Biochemist: Which surface of the target, an ArsR/SmtB family metalloregulator from the Bacillus cereus group, does this antibody Fv cover?

Target: MSYIIQLIFHSRIQYGVGYMEWKKYERISRELRVFSHPVRISIIRELIRCEECSVTELCNILELSQSTISQHLWRLKSCNIVMSRRSENVRIYWACHAQVKQITAILMRG

Starting Fv: VH: EVQLQESGPGLVKPGGSLSLSCAASGFTLEDYRMSWVRQTPERGLEWVAYIRTDGKSGYAPSTVKGRFTVSRDNAKNTLYLQMNSLTSEDTAVYYCAATDVIWGRQPKYWGQGTLVTVSS VL: DIQMTQSPASLSASVGDRVTITCRASENVEFLLAWYQQKPGKSPKLLVYNADNLDEGVPSRFSGSGSGTDFSLTISSLQPEDFATYYCQHSWAEPLTFGSGTKLEIK

Modelled complex:
């Protein structure tokens, strides 16, 4: 195999990950970083179990302050791990990311 | 294989009571949100009741409020719907349905349905 | 309650045709919309969840699209086994209401 052919082959390997695929790896990496926190894992687990909860309900279940729970929910929402809607005077949250929920369930059995 | 099987059809006079059951196999019923959905030609598919994985239940408001009770027996892997004070408007095919809450919020697995007829 | 309006109510088409049915929600449900197929005498079968994700085992000729309030289900090349009634359902907030259905008849 000539040197030039080997360089072309090696170059194709180096560019095997396209711009769109690299963006996907970056998104997944960010999701995993946000997931890997004890409070955020516990929030996700509770949202799987109760299907949806208010901030007050999560505070009562997890025995954490409203400011703590709200901060972690904001981080989870920024990565589309949770969603929320307004119901009258309260904001209701649920876990909407199937793969993150699957990882949580696997690890909690584990 | 995930399967849901409702009890057989029922005929009840107005004001009467009926208990429906739904036996689940191929999954642990306790891990799923379980729902009762009914269907008529006039009203289509209508949500009736649910029981969440945490045991919290809910009911369709003005049509079933106070008359119906959803429950489950985790040891028997069976969902129930107790229906009291039945009227002709409760005549429908009743389905049990299961939602895998890890995966989504909509029902995925459905029973075959059972006909409930309320008539004089 | 969120109302789901389907159109058309019924539709006739030939094998091989491309068919699109629509569903409109009375409120923003984001992407939380499902499509079900129901054949006579059978229970509903999940086809599409979260607007555009095919359920496992659903043929690739089915596709869903839309977000917010306007959604559609497309069958790219209609097959004889696709004769059924199709329902949309949102999962944004309880109650999880269904559309009135679209009956698809094969010519």
């Amino acid at each position: 195999m000539s040197y030039i052919i080997q360089l072309i082959f090696h170059s194709r390997i180096q560019y095997g990950v396209g711009y769109m695929e690299w963006k996907k790896y970056e998104r997944i990496s960010r999701e995993l970083r946000v997931f890997s926190h004890p409070v955020r894992i516990s929030i996700i687990r509770e949202l799987i179990r109760c299907e949806e909860c208010s901030v007050t309900e999560l505070c009562n279940i997890l025995e954490l302050s409203q400011s703590t729970i709200s901060q972690h929910l904001w981080r989870l929402k920024s990565c589309n791990i949770v969603m929320s809607r307004r119901s009258e005077n309260v904001r209701i949250y649920w876990a909407c990311h199937a793969q993150v929920k699957q990882i949580t369930a696997i690890l909690m059995r584990g | 294989e995930v399967q849901l099987q409702e009890s057989g059809p029922g005929l009840v006079k107005p004001g009467g009571s009926l208990s429906l059951s739904c036996a689940a196999s191929g999954f642990t019923l306790e891990d799923y949100r379980m729902s009762w959905v009914r269907q008529t030609p006039e009203r289509g598919l209508e949500w009736v009741a649910y029981i969440r994985t945490d045991g919290k239940s809910g009911y369709a408001p003005s049509t079933v409020k106070g008359r119906f009770t959803v429950s489950r027996d985790n040891a028997k892997n069976t969902l129930y719907l107790q229906m009291n004070s039945l009227t002709s408007e409760d005549t429908a095919v009743y389905y049990c349905a299961a939602t895998d809450v890890i995966w989504g919020r909509q029902p995925k697995y459905w029973g075959q349905g059972t006909l409930v007829t309320v008539s004089s | 309650d969120i109302q789901m309006t389907q159109s058309p109510a019924s539709l006739s088409a030939s094998v091989g045709d491309r068919v699109t049915i629509t569903c409109r929600a009375s409120e923003n449900v984001e992407f939380l919309l499902a499509w079900y197929q129901q054949k006579p005498g059978k229970s509903p079968k999940l086809l599409v969840y979260n607007a555009d994700n095919l359920d496992e085992g659903v043929p690739s000729r089915f596709s869903g699209s839309g977000s917010g309030t306007d959604f559609s289900l497309t069958i790219s090349s209609l097959q004889p086994e696709d004769f059924a009634t199709y329902y949309c359902q949102h999962s944004w907030a309880e109650p999880l209401t269904f559309g009135s259905g679209t009956k698809l008849e094969i010519k």

Structural biologist: It covers helical patches around I48–C50 and A98–A105, the acidic loop pair E51 and E52, and strand residues M83–R85 and W94. Numbering is sequential along each chain, and residues without a chain label are the target's. All structures and binding effects here are predictions and may be mistaken.

Biochemist: The first trial combines heavy-chain I102H and W103Y with light-chain W92Q. What happens?

Structural biologist: In CDR-H3, the isoleucine packs against I48, K101 and Q102, and its neighbour grazes A98 and Q102. The light-chain tryptophan lies against R85 and W94. The modelled interaction gets much weaker, with no reliable pose. Lost nonpolar packing is a plausible cause.

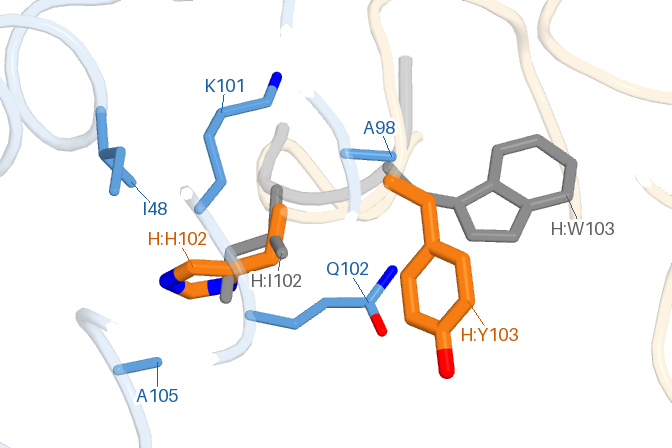
Heavy-chain I102H and W103Y near I48, K101 and Q102, with old side chains gray, new ones orange and target residues blue. Only one of the repeated predictions is pictured each time, with dashes for its possible hydrogen bonds; the text follows the consensus of the predictions, so the two can differ.

Biochemist: What about heavy-chain R33Y and T53W with light-chain E30W?

Structural biologist: The arginine salt-bridges E51, the threonine hydrogen-bonds to R49's backbone, and the glutamate touches M83. Predicted binding falls sharply, and the placement becomes uncertain. Tyrosine cannot replace that charge pairing, which may matter.

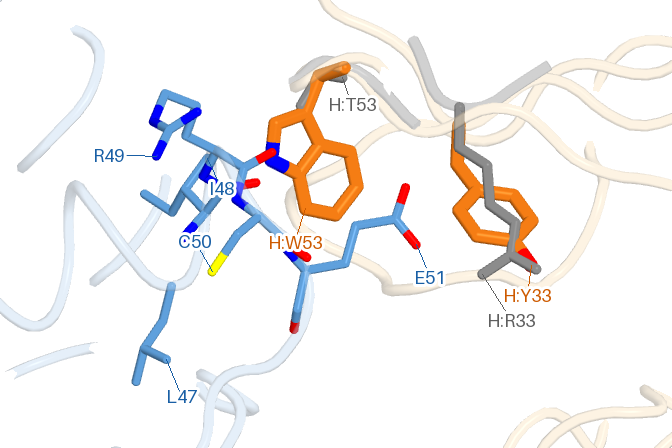
Heavy-chain T53W and R33Y, overlaid on the parent pose near R49 and E51.

Biochemist: And heavy-chain R33K and R105T with light-chain F31L?

Structural biologist: The arginines pair with E51 and E52 respectively, the second also lying against W94; the phenylalanine touches M83. The modelled interaction is far weaker, without a dependable pose. Lysine keeps its charge, so I suspect the threonine more.

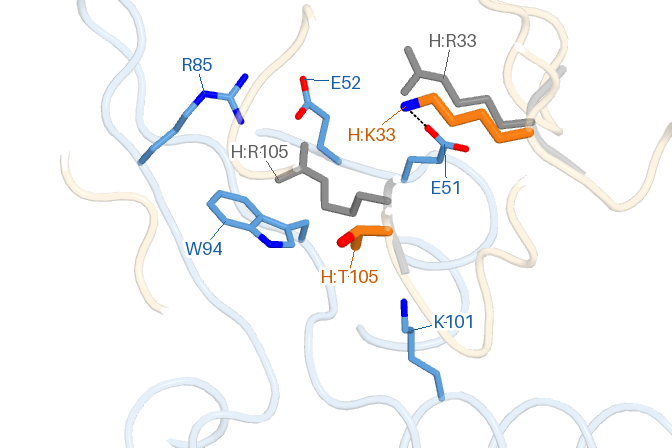
Heavy-chain R105T and R33K near E51, E52 and W94.

Biochemist: Next come heavy-chain T53K and light-chain F31T and N53T.

Structural biologist: They replace the hydrogen-bond partner of R49, an M83 contact, and an asparagine with no steady contact. The modelled interaction gets stronger, making this the parent sequence. The lysine only brushes I48, R49 and E51, neither new threonine holds a contact, and heavy-chain R52 now packs against E52. Extra positive charge near the glutamates may help, but no mutation is isolated.

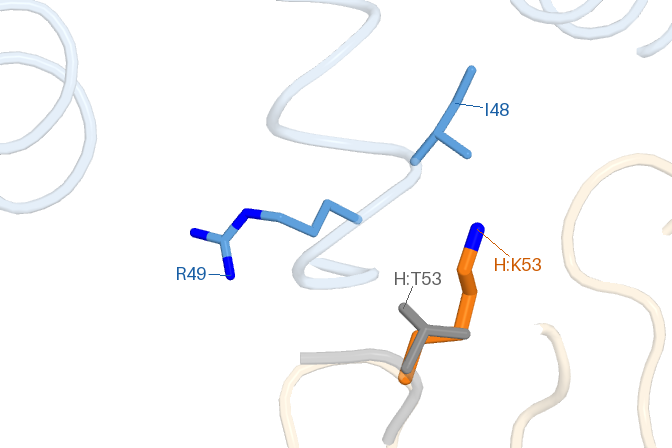
Heavy-chain T53K beside I48 and R49.

Biochemist: How about heavy-chain R52K and W103V with light-chain L96Y?

Structural biologist: The arginine bridges both glutamates and bonds to C50's backbone, the tryptophan rests on A98 and Q102, and the leucine has no steady partner. Predicted binding strengthens, and all three carry forward. Lysine keeps the C50 bond but loses the salt bridges, valine skims A98, and tyrosine makes no lasting contact. These contacts don't explain the gain.

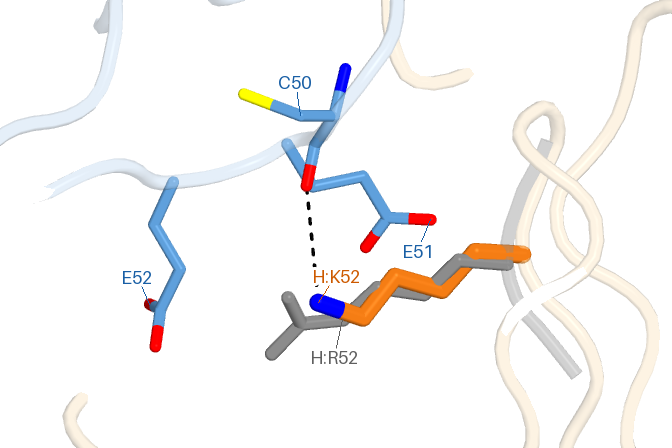
Heavy-chain R52K near C50, E51 and E52.

Biochemist: Then heavy-chain V101L and R105I with light-chain A93I?

Structural biologist: The valine touches E51 and bonds through its backbone to K101, the arginine spans E52 and W94, and the alanine meets R85. The modelled interaction weakens greatly, and no convincing pose emerges. Lost charge or crowding could be responsible.

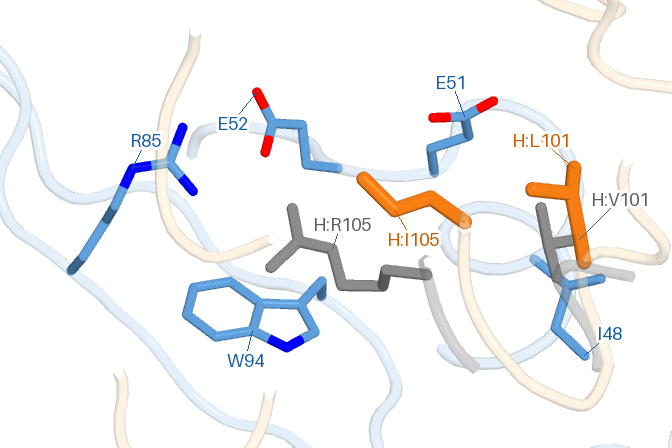
Heavy-chain V101L and R105I near E51, E52 and W94.

Biochemist: What of heavy-chain I102Q with light-chain L32F and A93F?

Structural biologist: The originals sit against the I48 patch, W94 and R85 respectively. Expected binding is much weaker, with the pose unresolved. Glutamine may be too polar for that patch, or the rings too bulky.

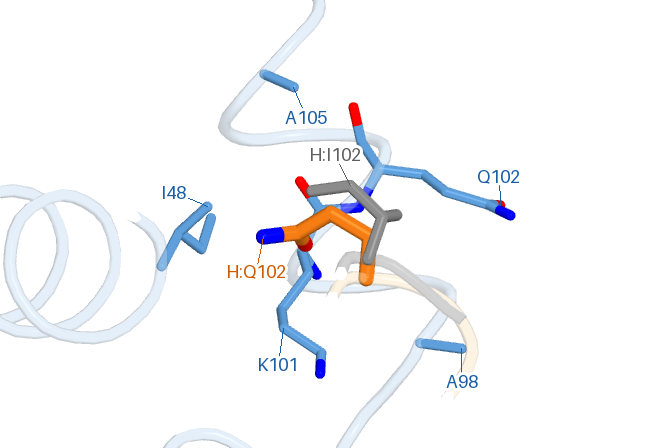
Heavy-chain I102Q, overlaid on the parent pose near I48, K101 and Q102.

Biochemist: Suppose we take heavy-chain D54S and R105F with light-chain L32R.

Structural biologist: The aspartate lies against R49 and C50; the other two share W94, with the arginine also bridging E52. The modelled interaction gets much weaker. Serine keeps R49, phenylalanine meets E51 and W94, and the light-chain arginine takes over E52, close to the like-charged R85. Heavy-chain I102 loses I48, and light-chain E30 loses M83. Relocating the salt bridge apparently isn't enough.

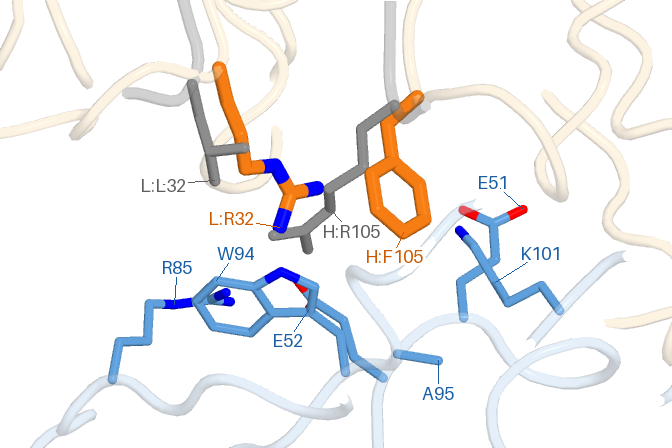
Heavy-chain R105F and light-chain L32R near E52, R85 and W94.

Biochemist: And heavy-chain R33F and I102F with light-chain W92Y?

Structural biologist: These positions supply an E51 salt bridge, the I48 packing, and contacts with R85 and W94. Predicted binding drops steeply, leaving no trustworthy pose. With three central contacts altered, the cause is ambiguous.

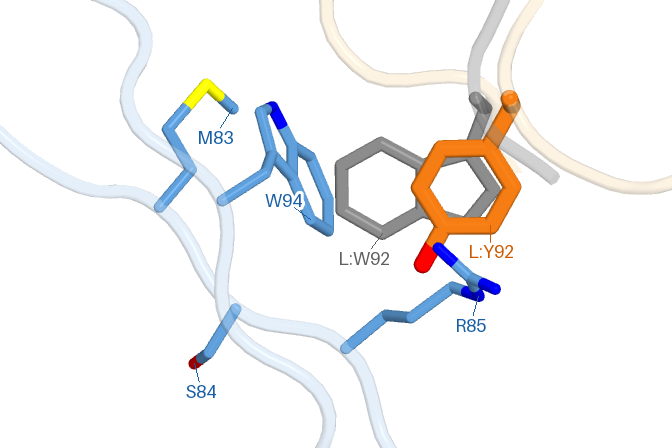
Light-chain W92Y, overlaid on the parent pose near R85 and W94.

Biochemist: What follows from heavy-chain V103A and R105N with light-chain E30R?

Structural biologist: The valine grazes A98, the arginine holds E52 and W94, and the glutamate touches M83. A far weaker modelled interaction results, with uncertain placement. Asparagine probably lacks the necessary reach and charge.

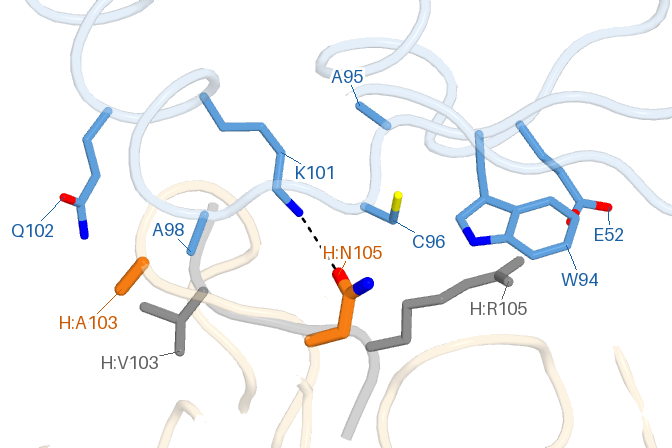
Heavy-chain R105N and V103A near E52, W94 and A98.

Biochemist: Now heavy-chain K53R with light-chain T31I and L32M?

Structural biologist: The lysine brushes I48, R49 and E51, the threonine has no steady partner, and the leucine meets W94. The modelled interaction is essentially unchanged, so the parent sequence stays. Arginine hydrogen-bonds with I48 and E51, isoleucine grazes M83, and methionine touches M83 and W94. However, heavy-chain K52 loses its C50 bond and heavy-chain D54 loses R49, perhaps cancelling the gains.

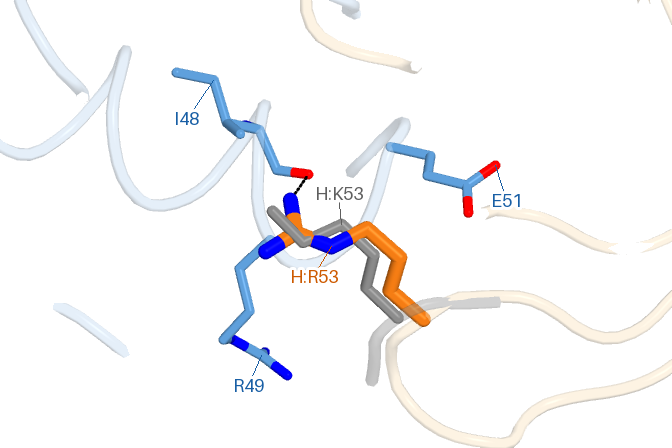
Heavy-chain K53R near I48, R49 and E51.

Biochemist: Consider heavy-chain V103D and R105G with light-chain L32N.

Structural biologist: The valine skims A98, while the arginine and leucine both cover W94. Computed binding is much weaker, and no pose is credible. Uncovering that ring and losing the E52 bridge could both contribute.

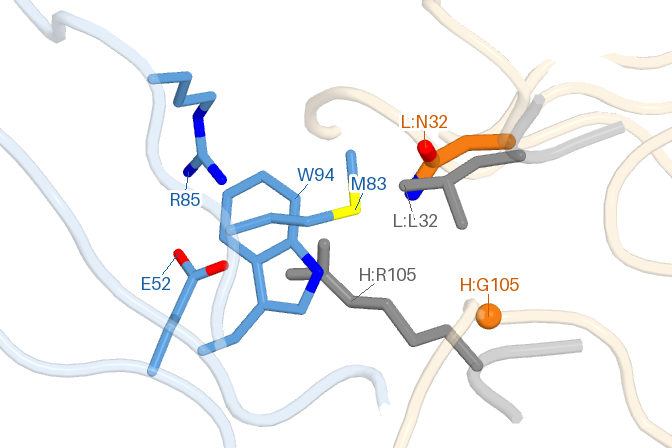
Light-chain L32N and heavy-chain R105G, overlaid on the parent pose near E52 and W94.

Biochemist: What about R33Y, D54N and V103I, all heavy-chain?

Structural biologist: The originals bridge E51, pack against R49 and C50, and graze A98, respectively. The modelled interaction weakens substantially. Tyrosine touches E51 without a salt bridge, asparagine keeps only C50, and isoleucine barely reaches A98 and Q102. Heavy-chain K52 also loses its C50 bond. Shape alone seems insufficient beside E51.

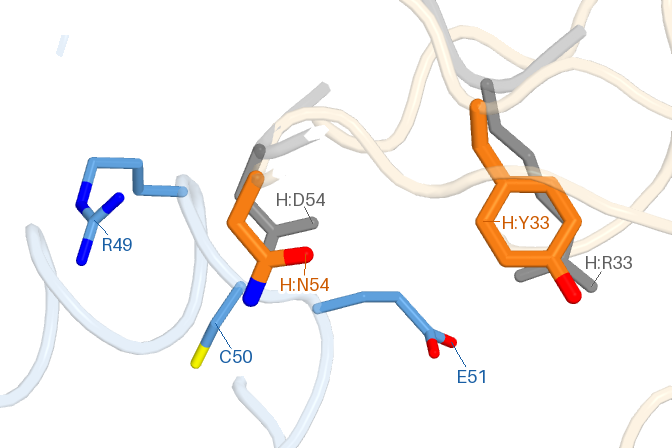
Heavy-chain D54N and R33Y near R49, C50 and E51.

Biochemist: And heavy-chain V101N and I102V with light-chain L32F?

Structural biologist: Both heavy-chain residues bond through their backbones to K101, and the leucine contacts W94. Predicted binding becomes far weaker, with no settled pose. The shorter valine might underfill the I48 patch, though either companion could be responsible.

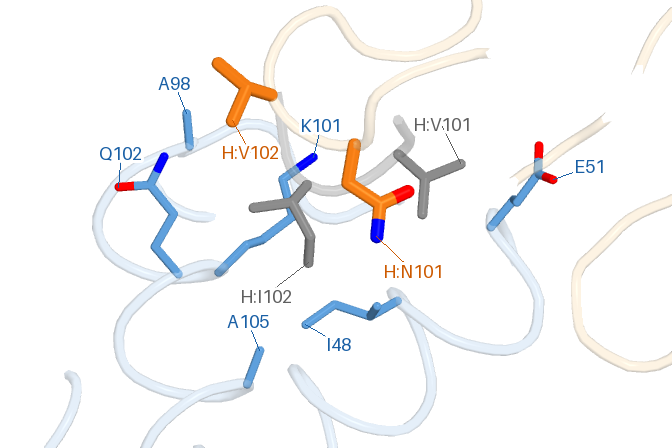
Heavy-chain I102V and V101N, overlaid on the parent pose near I48 and K101.

Biochemist: How do heavy-chain D54Q and I102D with light-chain A93D fare?

Structural biologist: The originals touch R49 and C50, the I48 patch, and R85. The modelled interaction gets much weaker. Glutamine keeps only C50, and the heavy-chain aspartate merely skims the patch, without the K101 backbone bond. The light-chain aspartate gains a salt bridge to R85, which apparently cannot compensate.

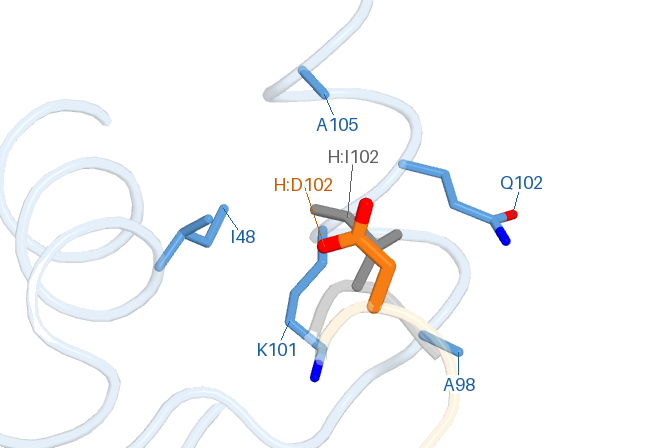
Heavy-chain I102D near I48, K101 and Q102.

Biochemist: Then heavy-chain R33K, K52R and I102L?

Structural biologist: The first two touch E51, the lysine also bonding to C50, and the isoleucine occupies the I48 patch. The modelled interaction gets stronger, and this becomes the parent sequence. The new lysine retains the E51 bridge, while the restored arginine bridges both glutamates. Leucine packs against I48, K101 and A105, its backbone bonding to Q102. Heavy-chain V101 leaves E51, which gains a salt bridge from heavy-chain R105 and a hydrogen bond from light-chain Y96. The richer polar network and leucine's fit may both help.

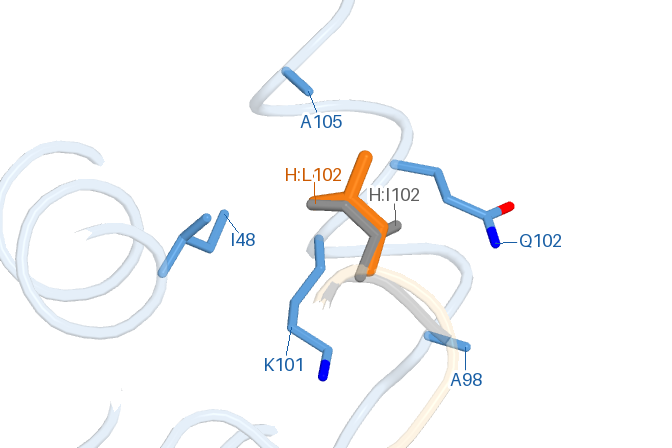
Heavy-chain I102L near I48, K101, Q102 and A105.

Biochemist: And heavy-chain K53R and V103L with light-chain Y96W?

Structural biologist: The lysine grazes I48 and R49, the valine grazes A98, K101 and Q102, and the tyrosine bonds to E51. Predicted binding weakens. Arginine bonds to I48's backbone and leucine stays peripheral, but tryptophan makes no steady contact, and heavy-chain L102 loses its Q102 bond. The two missing hydrogen bonds may explain it.

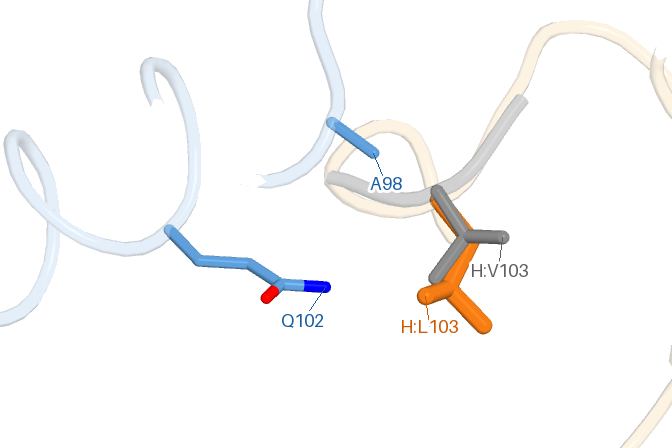
Heavy-chain V103L beside A98 and Q102.

Biochemist: Which design comes out best?

Structural biologist: The one carrying heavy-chain R33K, T53K, I102L and W103V with light-chain F31T, N53T and L96Y. Its modelled interaction is far stronger than at the start.

Final Fv: VH: EVQLQESGPGLVKPGGSLSLSCAASGFTLEDYKMSWVRQTPERGLEWVAYIRKDGKSGYAPSTVKGRFTVSRDNAKNTLYLQMNSLTSEDTAVYYCAATDVLVGRQPKYWGQGTLVTVSS VL: DIQMTQSPASLSASVGDRVTITCRASENVETLLAWYQQKPGKSPKLLVYNADTLDEGVPSRFSGSGSGTDFSLTISSLQPEDFATYYCQHSWAEPYTFGSGTKLEIK

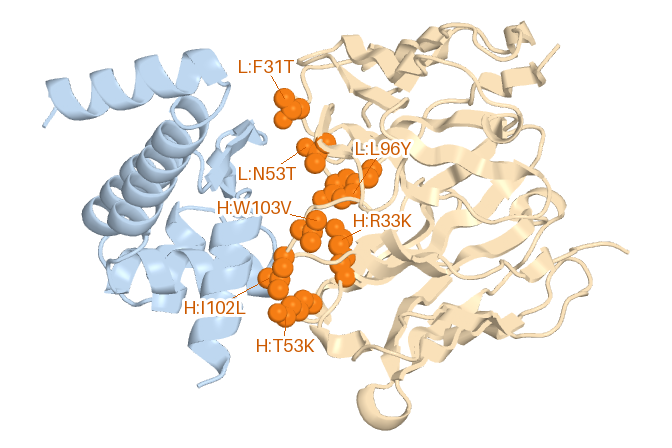
The final complex, with the target pale blue, the binder pale orange and changed side chains as orange spheres.

Biochemist: So what does this target want?

Structural biologist: The predictions favor positive side chains at heavy-chain 33, 52 and 105 around E51 and E52, supported by light-chain Y96's hydroxyl. They favor leucine at heavy-chain 102 against I48, K101 and A105, aspartate at heavy-chain 54 beside R49 and C50, and light-chain L32, W92 and A93 covering W94 and R85. They argue against replacing heavy-chain R105, putting aromatics at heavy-chain 33, or making heavy-chain 102 polar, shorter or aromatic. Every trial mixes mutations, so each preference remains an inference.